# Side-chain swaps in a minibinder against YbeY

The target was endoribonuclease YbeY from Anaerolineaceae.

Target sequence: MIDIIYSANLKSQLNATLFERRIFLAQQLLGLDEEIITVKVCDDEEMHALNKMYRDIDDTTDVLSFNLDFDDPGQKQLVLGDIIISLIRANQQAIENEHSLEDEMTLLAIHGLLHLMGHDHALKKEKQIMFSLQENIYQQVVSGDYES

Starting binder: QKFSFLKLPFYFYDDRYSAEDFDGVEKLDVDELAELLLHLRLFFFRFRKEALRKLKGGDGKDEVREKYKEAKERFKEIYQAIREAIKKQKEEQ

The two are predicted to dock like this:
Amino acid sequence: MIDIIYSANLKSQLNATLFERRIFLAQQLLGLDEEIITVKVCDDEEMHALNKMYRDIDDTTDVLSFNLDFDDPGQKQLVLGDIIISLIRANQQAIENEHSLEDEMTLLAIHGLLHLMGHDHALKKEKQIMFSLQENIYQQVVSGDYES
Amino acid sequence: QKFSFLKLPFYFYDDRYSAEDFDGVEKLDVDELAELLLHLRLFFFRFRKEALRKLKGGDGKDEVREKYKEAKERFKEIYQAIREAIKKQKEEQ
Repeated sequence: MIDIIYSANLKSQLNATLFERRIFLAQQLLGLDEEIITVKVCDDEEMHALNKMYRDIDDTTDVLSFNLDFDDPGQKQLVLGDIIISLIRANQQAIENEHSLEDEMTLLAIHGLLHLMGHDHALKKEKQIMFSLQENIYQQVVSGDYES
Repeated sequence: QKFSFLKLPFYFYDDRYSAEDFDGVEKLDVDELAELLLHLRLFFFRFRKEALRKLKGGDGKDEVREKYKEAKERFKEIYQAIREAIKKQKEEQ
């Protein structure tokens, strides 16, 4: 189960229907249907505050992942964790990468999902595996736009 | 952040606080409750990271483990209370 939270007024600044559909498909492709995951879409000011408050890093970033791995006492489901994405940073990166805001948001969300699954890119071997999987999932998700 | 003003860290460290100290949870809408639940999870993430760091630091670990267990149970109680509030509001719609 994925819950998506938008900070005030940000939901209207992207195609939220498309983004949410893509994230749901990414969850299914990754086999995370039964895990509890939250995606929060925020601005850079809030991202900076969250990064400082919960990661002790006094800087902004494009995506944060908080792996929790605990049983939900009410549902007996695993709370896998939370993904926080800066819409502002994603928009800047979409322009730099010459693709849509929704494409960039999709990439960042998949990146966050892989981190929640325990993937990392600190080592070269881990980086190759993670980014190869990320690209594979992204291509399947984008192809799914035309199947609906 | 309206929920960053709450004393959420005290609910993990201080046994004078309980789920009942979230008076007004029933006055929050579903979106506000979801936001509160997110911040609760993020506080727990940070708390767990800090507890693990202290456990690596030496042999005086029994008090840290006991406080962590107590805080974890209080986190679950508060988490469940907020989840029930969300469920009740969704059922009323």

All structures and outcomes below were predicted by computation, and none was measured in the laboratory.

## E35D and R48N

The E35D/R48N mutant was expected to reduce affinity. Binder Asp35 kept the salt bridge to target Lys40, but Asn48 lost the arginine's hydrogen bonds to the target backbone at Asn67 and Leu68, probably for lack of reach. Binder His39 also lost its hydrogen bond to target Tyr54.

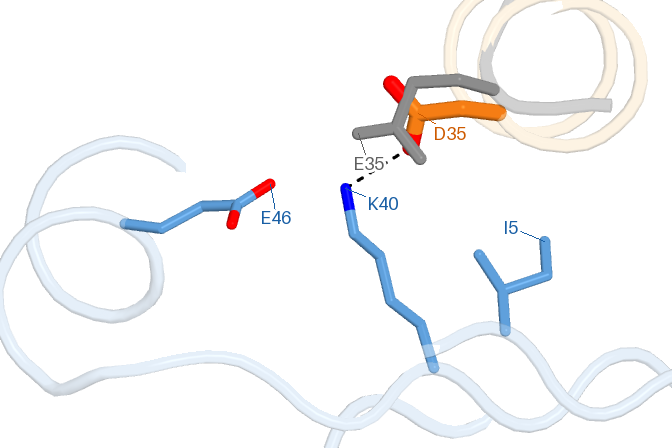
E35D near target Ile5, Lys40 and Glu46, with the old side chain gray, the new one orange and target residues blue. Only one of the repeated predictions is pictured each time, with dashes for its possible hydrogen bonds; a bond that most other predictions lack is treated as absent in the text.

## E35R and R41H

Together, E35R and R41H were expected to hurt badly, and the binder could no longer be placed reliably. Binder Glu35 had paired with target Lys40, and Arg41 with target Asp82 and Thr38. Reversing one charge and largely removing the other may have disrupted both salt bridges.

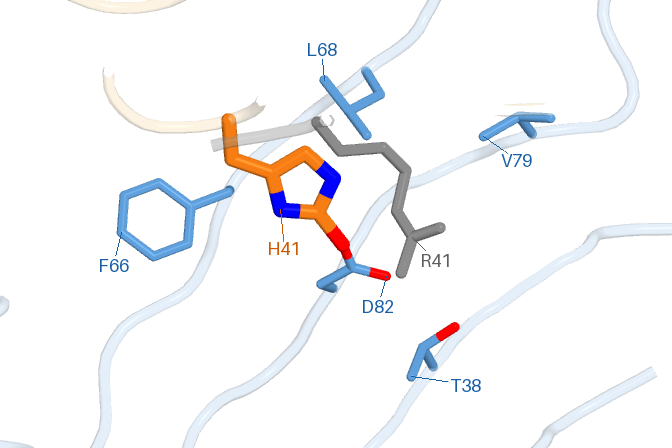
R41H with target Thr38, Leu68 and Asp82.

## H39F and R46I

A large drop in affinity was expected from H39F with R46I, which left the binding mode uncertain. Binder His39 had hydrogen-bonded to target Tyr54, and Arg46 to the backbone of target Met53. Neither hydrophobic replacement could make such bonds, though the swaps' separate effects were unresolved.

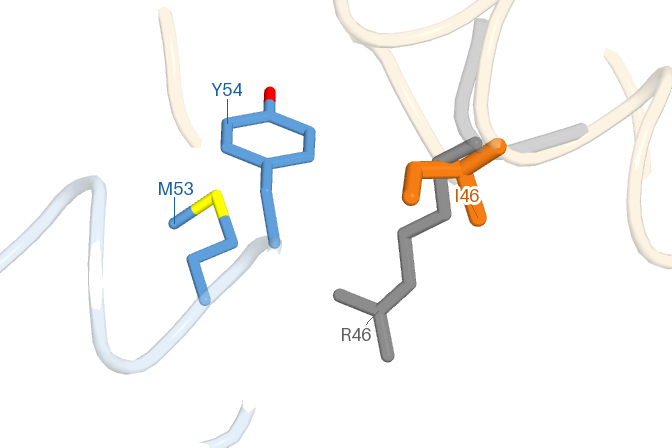
R46I beside target Met53 and Tyr54.

## A34W and F45R

Combining A34W and F45R was expected to hurt severely, and no dependable complex emerged. Binder Ala34 had touched target Ile5, while Phe45 had lain against target Arg55, Phe66, Asn67 and Leu68. Tryptophan may have crowded the first site, and arginine may have been repelled by Arg55 at the second.

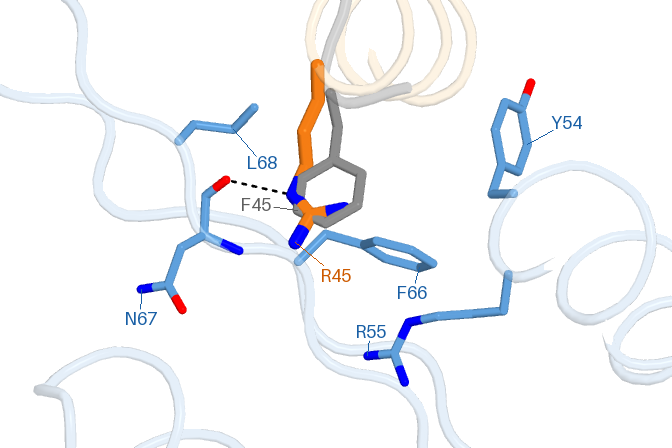
F45R among target Arg55, Phe66, Asn67 and Leu68.

## F75L and R83A

The F75L/R83A mutant was expected to reduce affinity sharply, and its placement was unreliable. The swaps removed the binder ring that had met target Phe70 and the arginine that had formed a salt bridge with target Asp72.

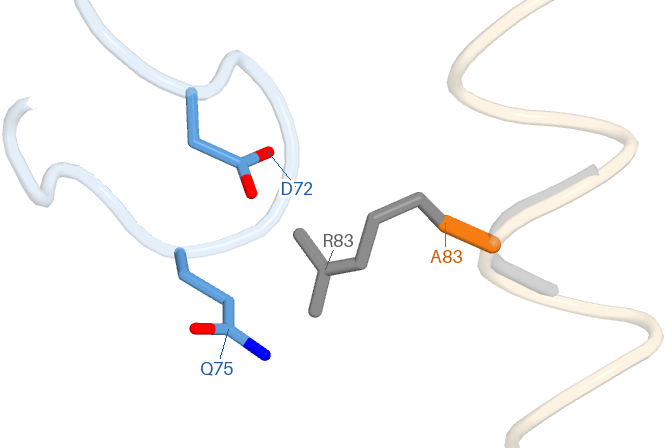
R83A near target Asp72 and Gln75, with the mutant laid onto the earlier design's pose.

## F45W and R48K

F45W with R48K was expected to enhance affinity, and this mutant became the best design so far. Binder Trp45 stayed against target Arg55 and Phe66 and added a hydrogen bond to the Asn67 backbone, which phenylalanine's ring cannot donate. Binder Lys48 still bonded to the backbone of target Leu68, so the pair apparently shared out the bonds once made by Arg48.

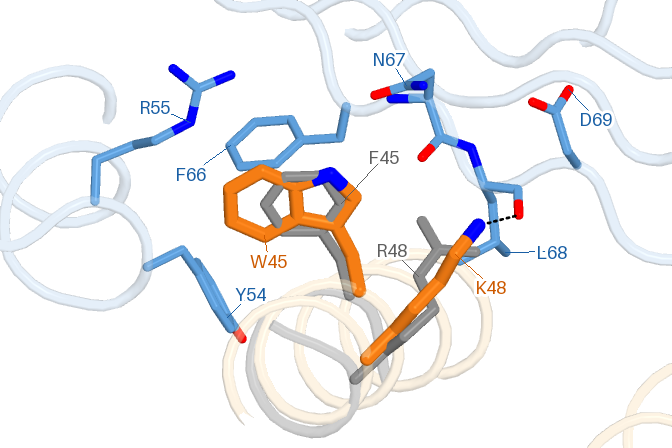
F45W and R48K beside target Arg55, Phe66, Asn67 and Leu68.

## L42R and F75N

Introducing L42R and F75N was expected to hurt greatly, with no trustworthy binding geometry. Binder Leu42 had nestled against target Tyr54, Phe66 and Asp82, and Phe75 against target Phe70. Both swaps put polar groups where hydrophobic side chains had met aromatic rings, a likely cause.

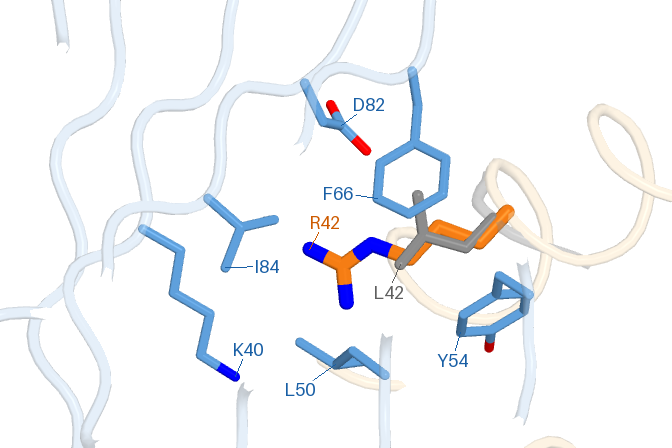
L42R with target Tyr54, Phe66 and Asp82.

## F43G and E77Q

The F43G/E77Q mutant was expected to help and was carried forward. Binder Gly43 only grazed target Tyr54, where phenylalanine had rested, and position 77 had no stable target contact before or after. Binder Tyr79 gained contact with target Asp72, but these changes did not clearly explain the gain.

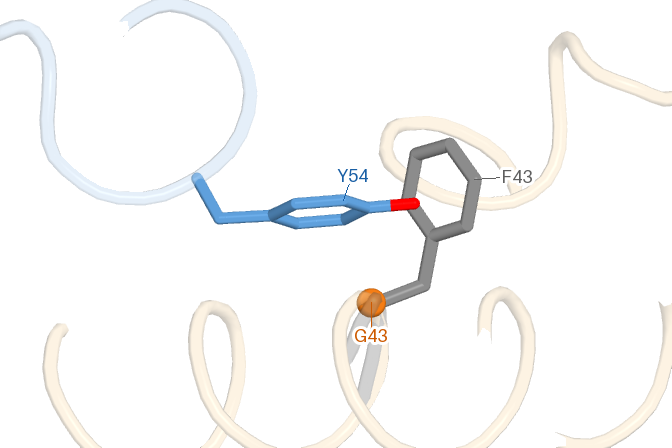
F43G next to target Tyr54.

## R41K and E50Q

R41K with E50Q was expected to leave affinity about the same and was not kept. Binder Lys41 reproduced the arginine's hydrogen bond to target Thr38, salt bridge to Asp82 and contact with Leu68. Binder position 50 made no lasting contact in either form.

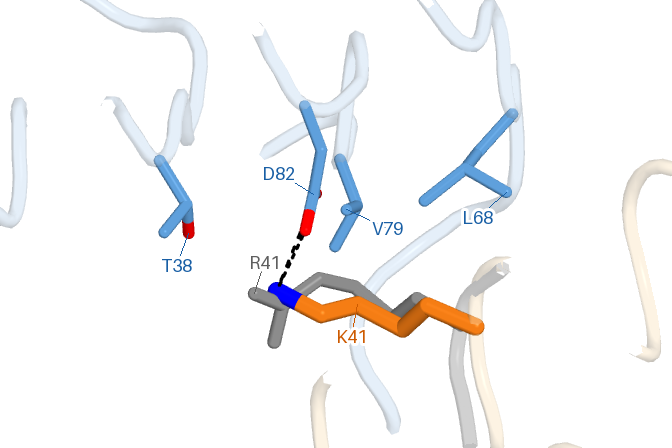
R41K among target Thr38, Leu68 and Asp82.

## F75N and Y79H

Pairing F75N with Y79H was expected to reduce affinity greatly. Binder Asn75 no longer reached target Phe70, and His79 lost the tyrosine's contacts with target Asp72 and Pro73. These smaller, polar side chains seemed unable to hold the binder's third helix against this target loop.

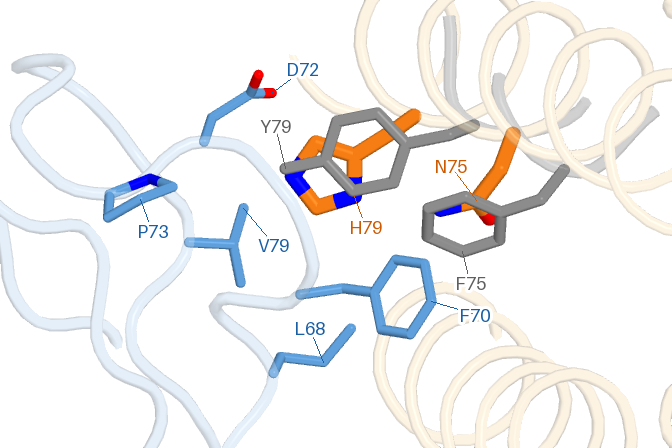
F75N and Y79H facing target Phe70, Asp72 and Pro73.

## Q80M and R83I

Little change was expected from Q80M with R83I, and the best design so far stood. Binder Met80 settled against target Pro73 and Gly74, while Ile83 gave up the salt bridge to target Asp72, which gained a hydrogen bond from binder Tyr79. The bridge thus appeared replaceable.

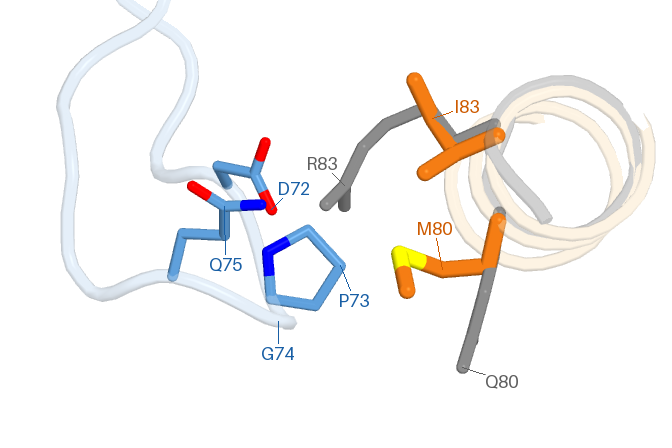
Q80M and R83I near target Asp72, Pro73 and Gly74.

## A34L and R41K

The A34L/R41K mutant was expected neither to help nor to hurt appreciably and was set aside. Binder Leu34 reached target Asp3 and Ile5, where alanine had made only glancing contact, and Lys41 again preserved the arginine's interactions. Binder Arg83 switched its salt bridge from target Asp72 to Asp3.

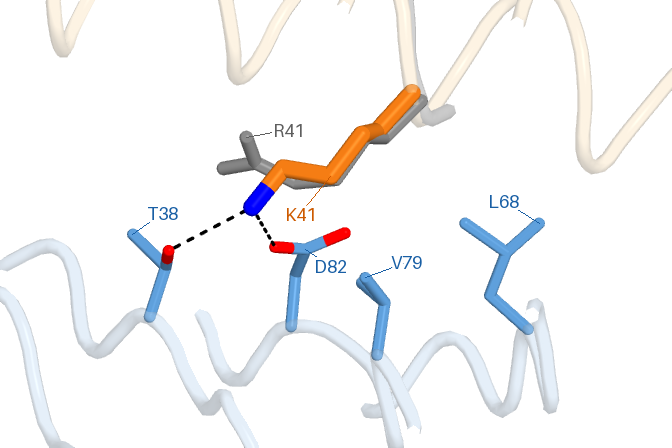
R41K with target Thr38, Leu68, Val79 and Asp82.

## P9G and R46D

P9G and R46D together were expected to enhance affinity, giving a new best design so far. Binder Gly9 lost most of the proline's contact with target Met53 and Tyr54. Binder Asp46 still touched Tyr54 but gave up the hydrogen bond to Met53 and a salt bridge to target Asp56, and binder His39 lost its bond to Tyr54. However, binder Leu6 and Phe10 now met Met53, and Trp45 met Tyr54. This hydrophobic repacking may have outweighed the losses.

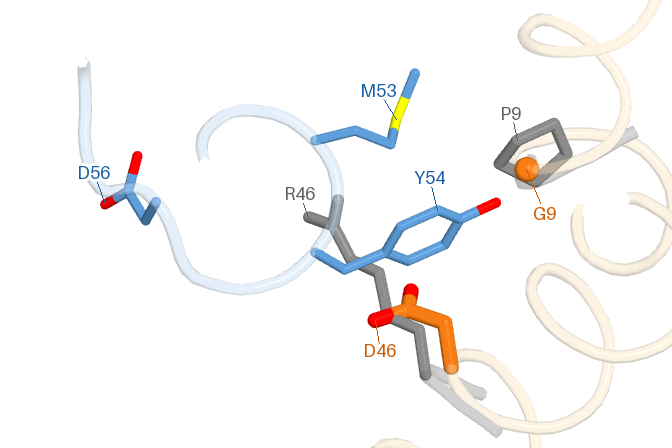
P9G and R46D around target Met53, Tyr54 and Asp56.

## R41K and F44Y

Affinity was expected to hold roughly steady with R41K and F44Y, so neither was adopted. Binder Lys41 once more bridged to target Asp82. Binder Tyr44 leaned on target Leu68 as phenylalanine had, and its hydroxyl found no target partner.

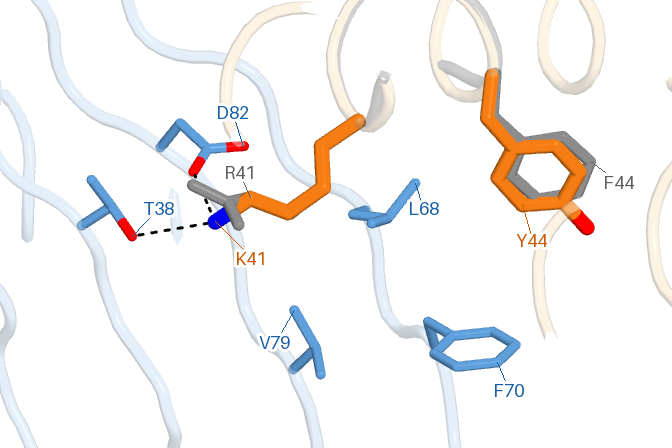
R41K and F44Y near target Thr38, Leu68 and Asp82.

## A34M and F75L

The A34M/F75L mutant was expected to hurt. Binder Met34 added contact with target Asp3, while Leu75 kept target Phe70 but lost Leu68. Binder Trp45 also parted from Leu68, and binder Lys72 from Phe70. Since a similarly sized leucine at 34 had been tolerated, losing the ring at 75 was the likelier cause.

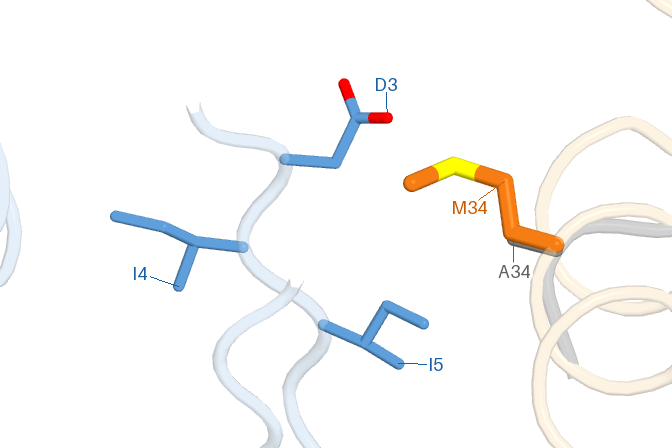
A34M beside target Asp3, Ile4 and Ile5.

## L6F and L42F

L6F with L42F was expected to reduce affinity substantially. Binder Phe6 spread from target Met53 to Ala49 and Leu50, and Phe42 gained target Leu50 and Ile84 while losing Asp82. Binder Phe10 left Met53. The added contacts did not account for the decline, though two bulkier rings near Leu50 may have crowded the interface.

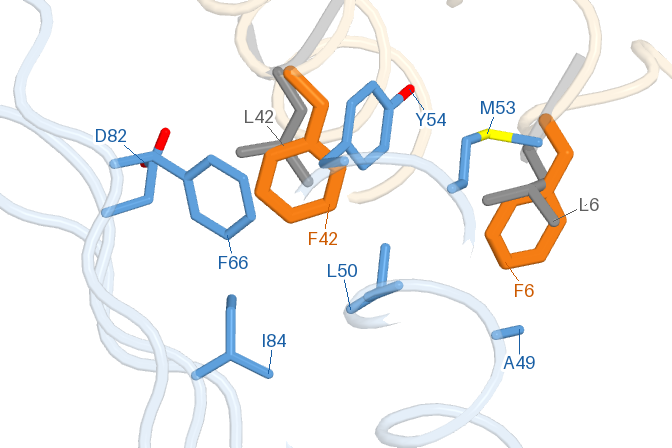
L6F and L42F around target Leu50, Met53, Tyr54 and Phe66.

## L6P and L38Y

The L6P/L38Y mutant was expected to hurt considerably. Binder Pro6 scarcely reached target Met53, and Phe10 lost it, perhaps because proline distorted the first helix. The larger binder Tyr38 remained against target Lys40 and Ile84 but lost the leucine's contact with Asp82.

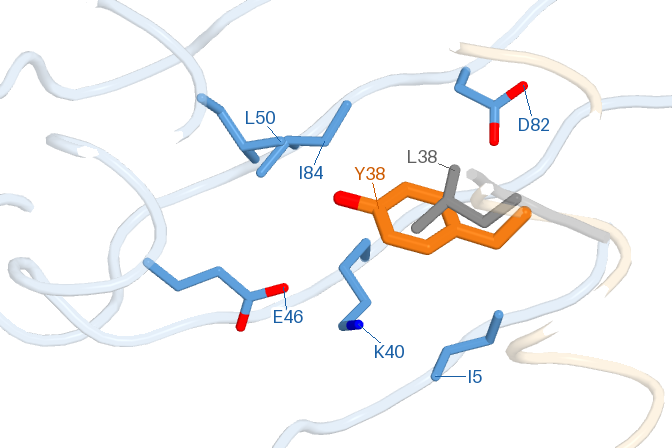
L38Y among target Lys40, Asp82 and Ile84.

## The final design

The best design overall carried P9G, F43G, F45W, R46D, R48K and E77Q. It was expected to enhance affinity greatly over the starting binder, and its interface was predicted with confidence.

Final binder: QKFSFLKLGFYFYDDRYSAEDFDGVEKLDVDELAELLLHLRLGFWDFKKEALRKLKGGDGKDEVREKYKEAKERFKQIYQAIREAIKKQKEEQ

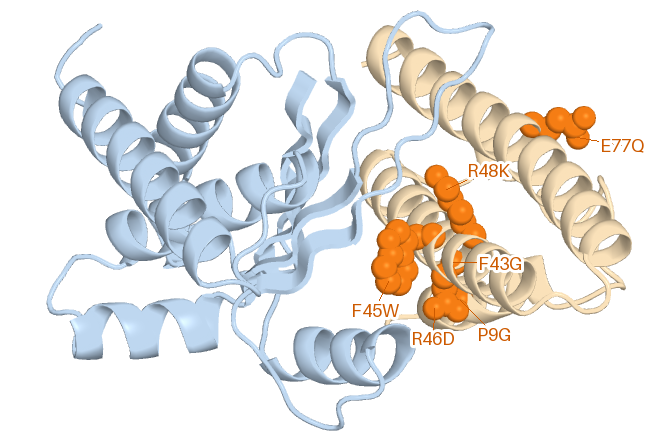
The final complex, with the target pale blue, the binder pale orange and side chains that differ from the start as orange spheres.

## What the target wants from a binder

Because swaps came in pairs, single-position preferences remained inferences. The predictions favored a hydrophobic core on the binder's second helix: Leu38 against target Lys40, Asp82 and Ile84, Leu42 against target Tyr54 and Phe66, and Trp45 against those rings while bonding to the target's Asn67 backbone. Around it, they favored Glu35 opposite target Lys40, arginine or lysine at 41 for target Asp82 and Thr38, and a long hydrogen-bond donor such as Lys48 for the target's Leu68 backbone.

On the flanks, they favored binder Leu6 and Phe10 over target Met53, with Phe75 and Tyr79 facing the target loop around Phe70. Glycines at binder positions 9 and 43 and aspartate at 46 accompanied predicted gains, while positions 34, 44, 80 and 83 tolerated some change.

The predictions disfavored mutants that put arginine at binder positions 35, 42 or 45, histidine at 41, larger rings at 6, 38 or 42, or proline at 6. Every mutant lacking Phe75 also fared worse.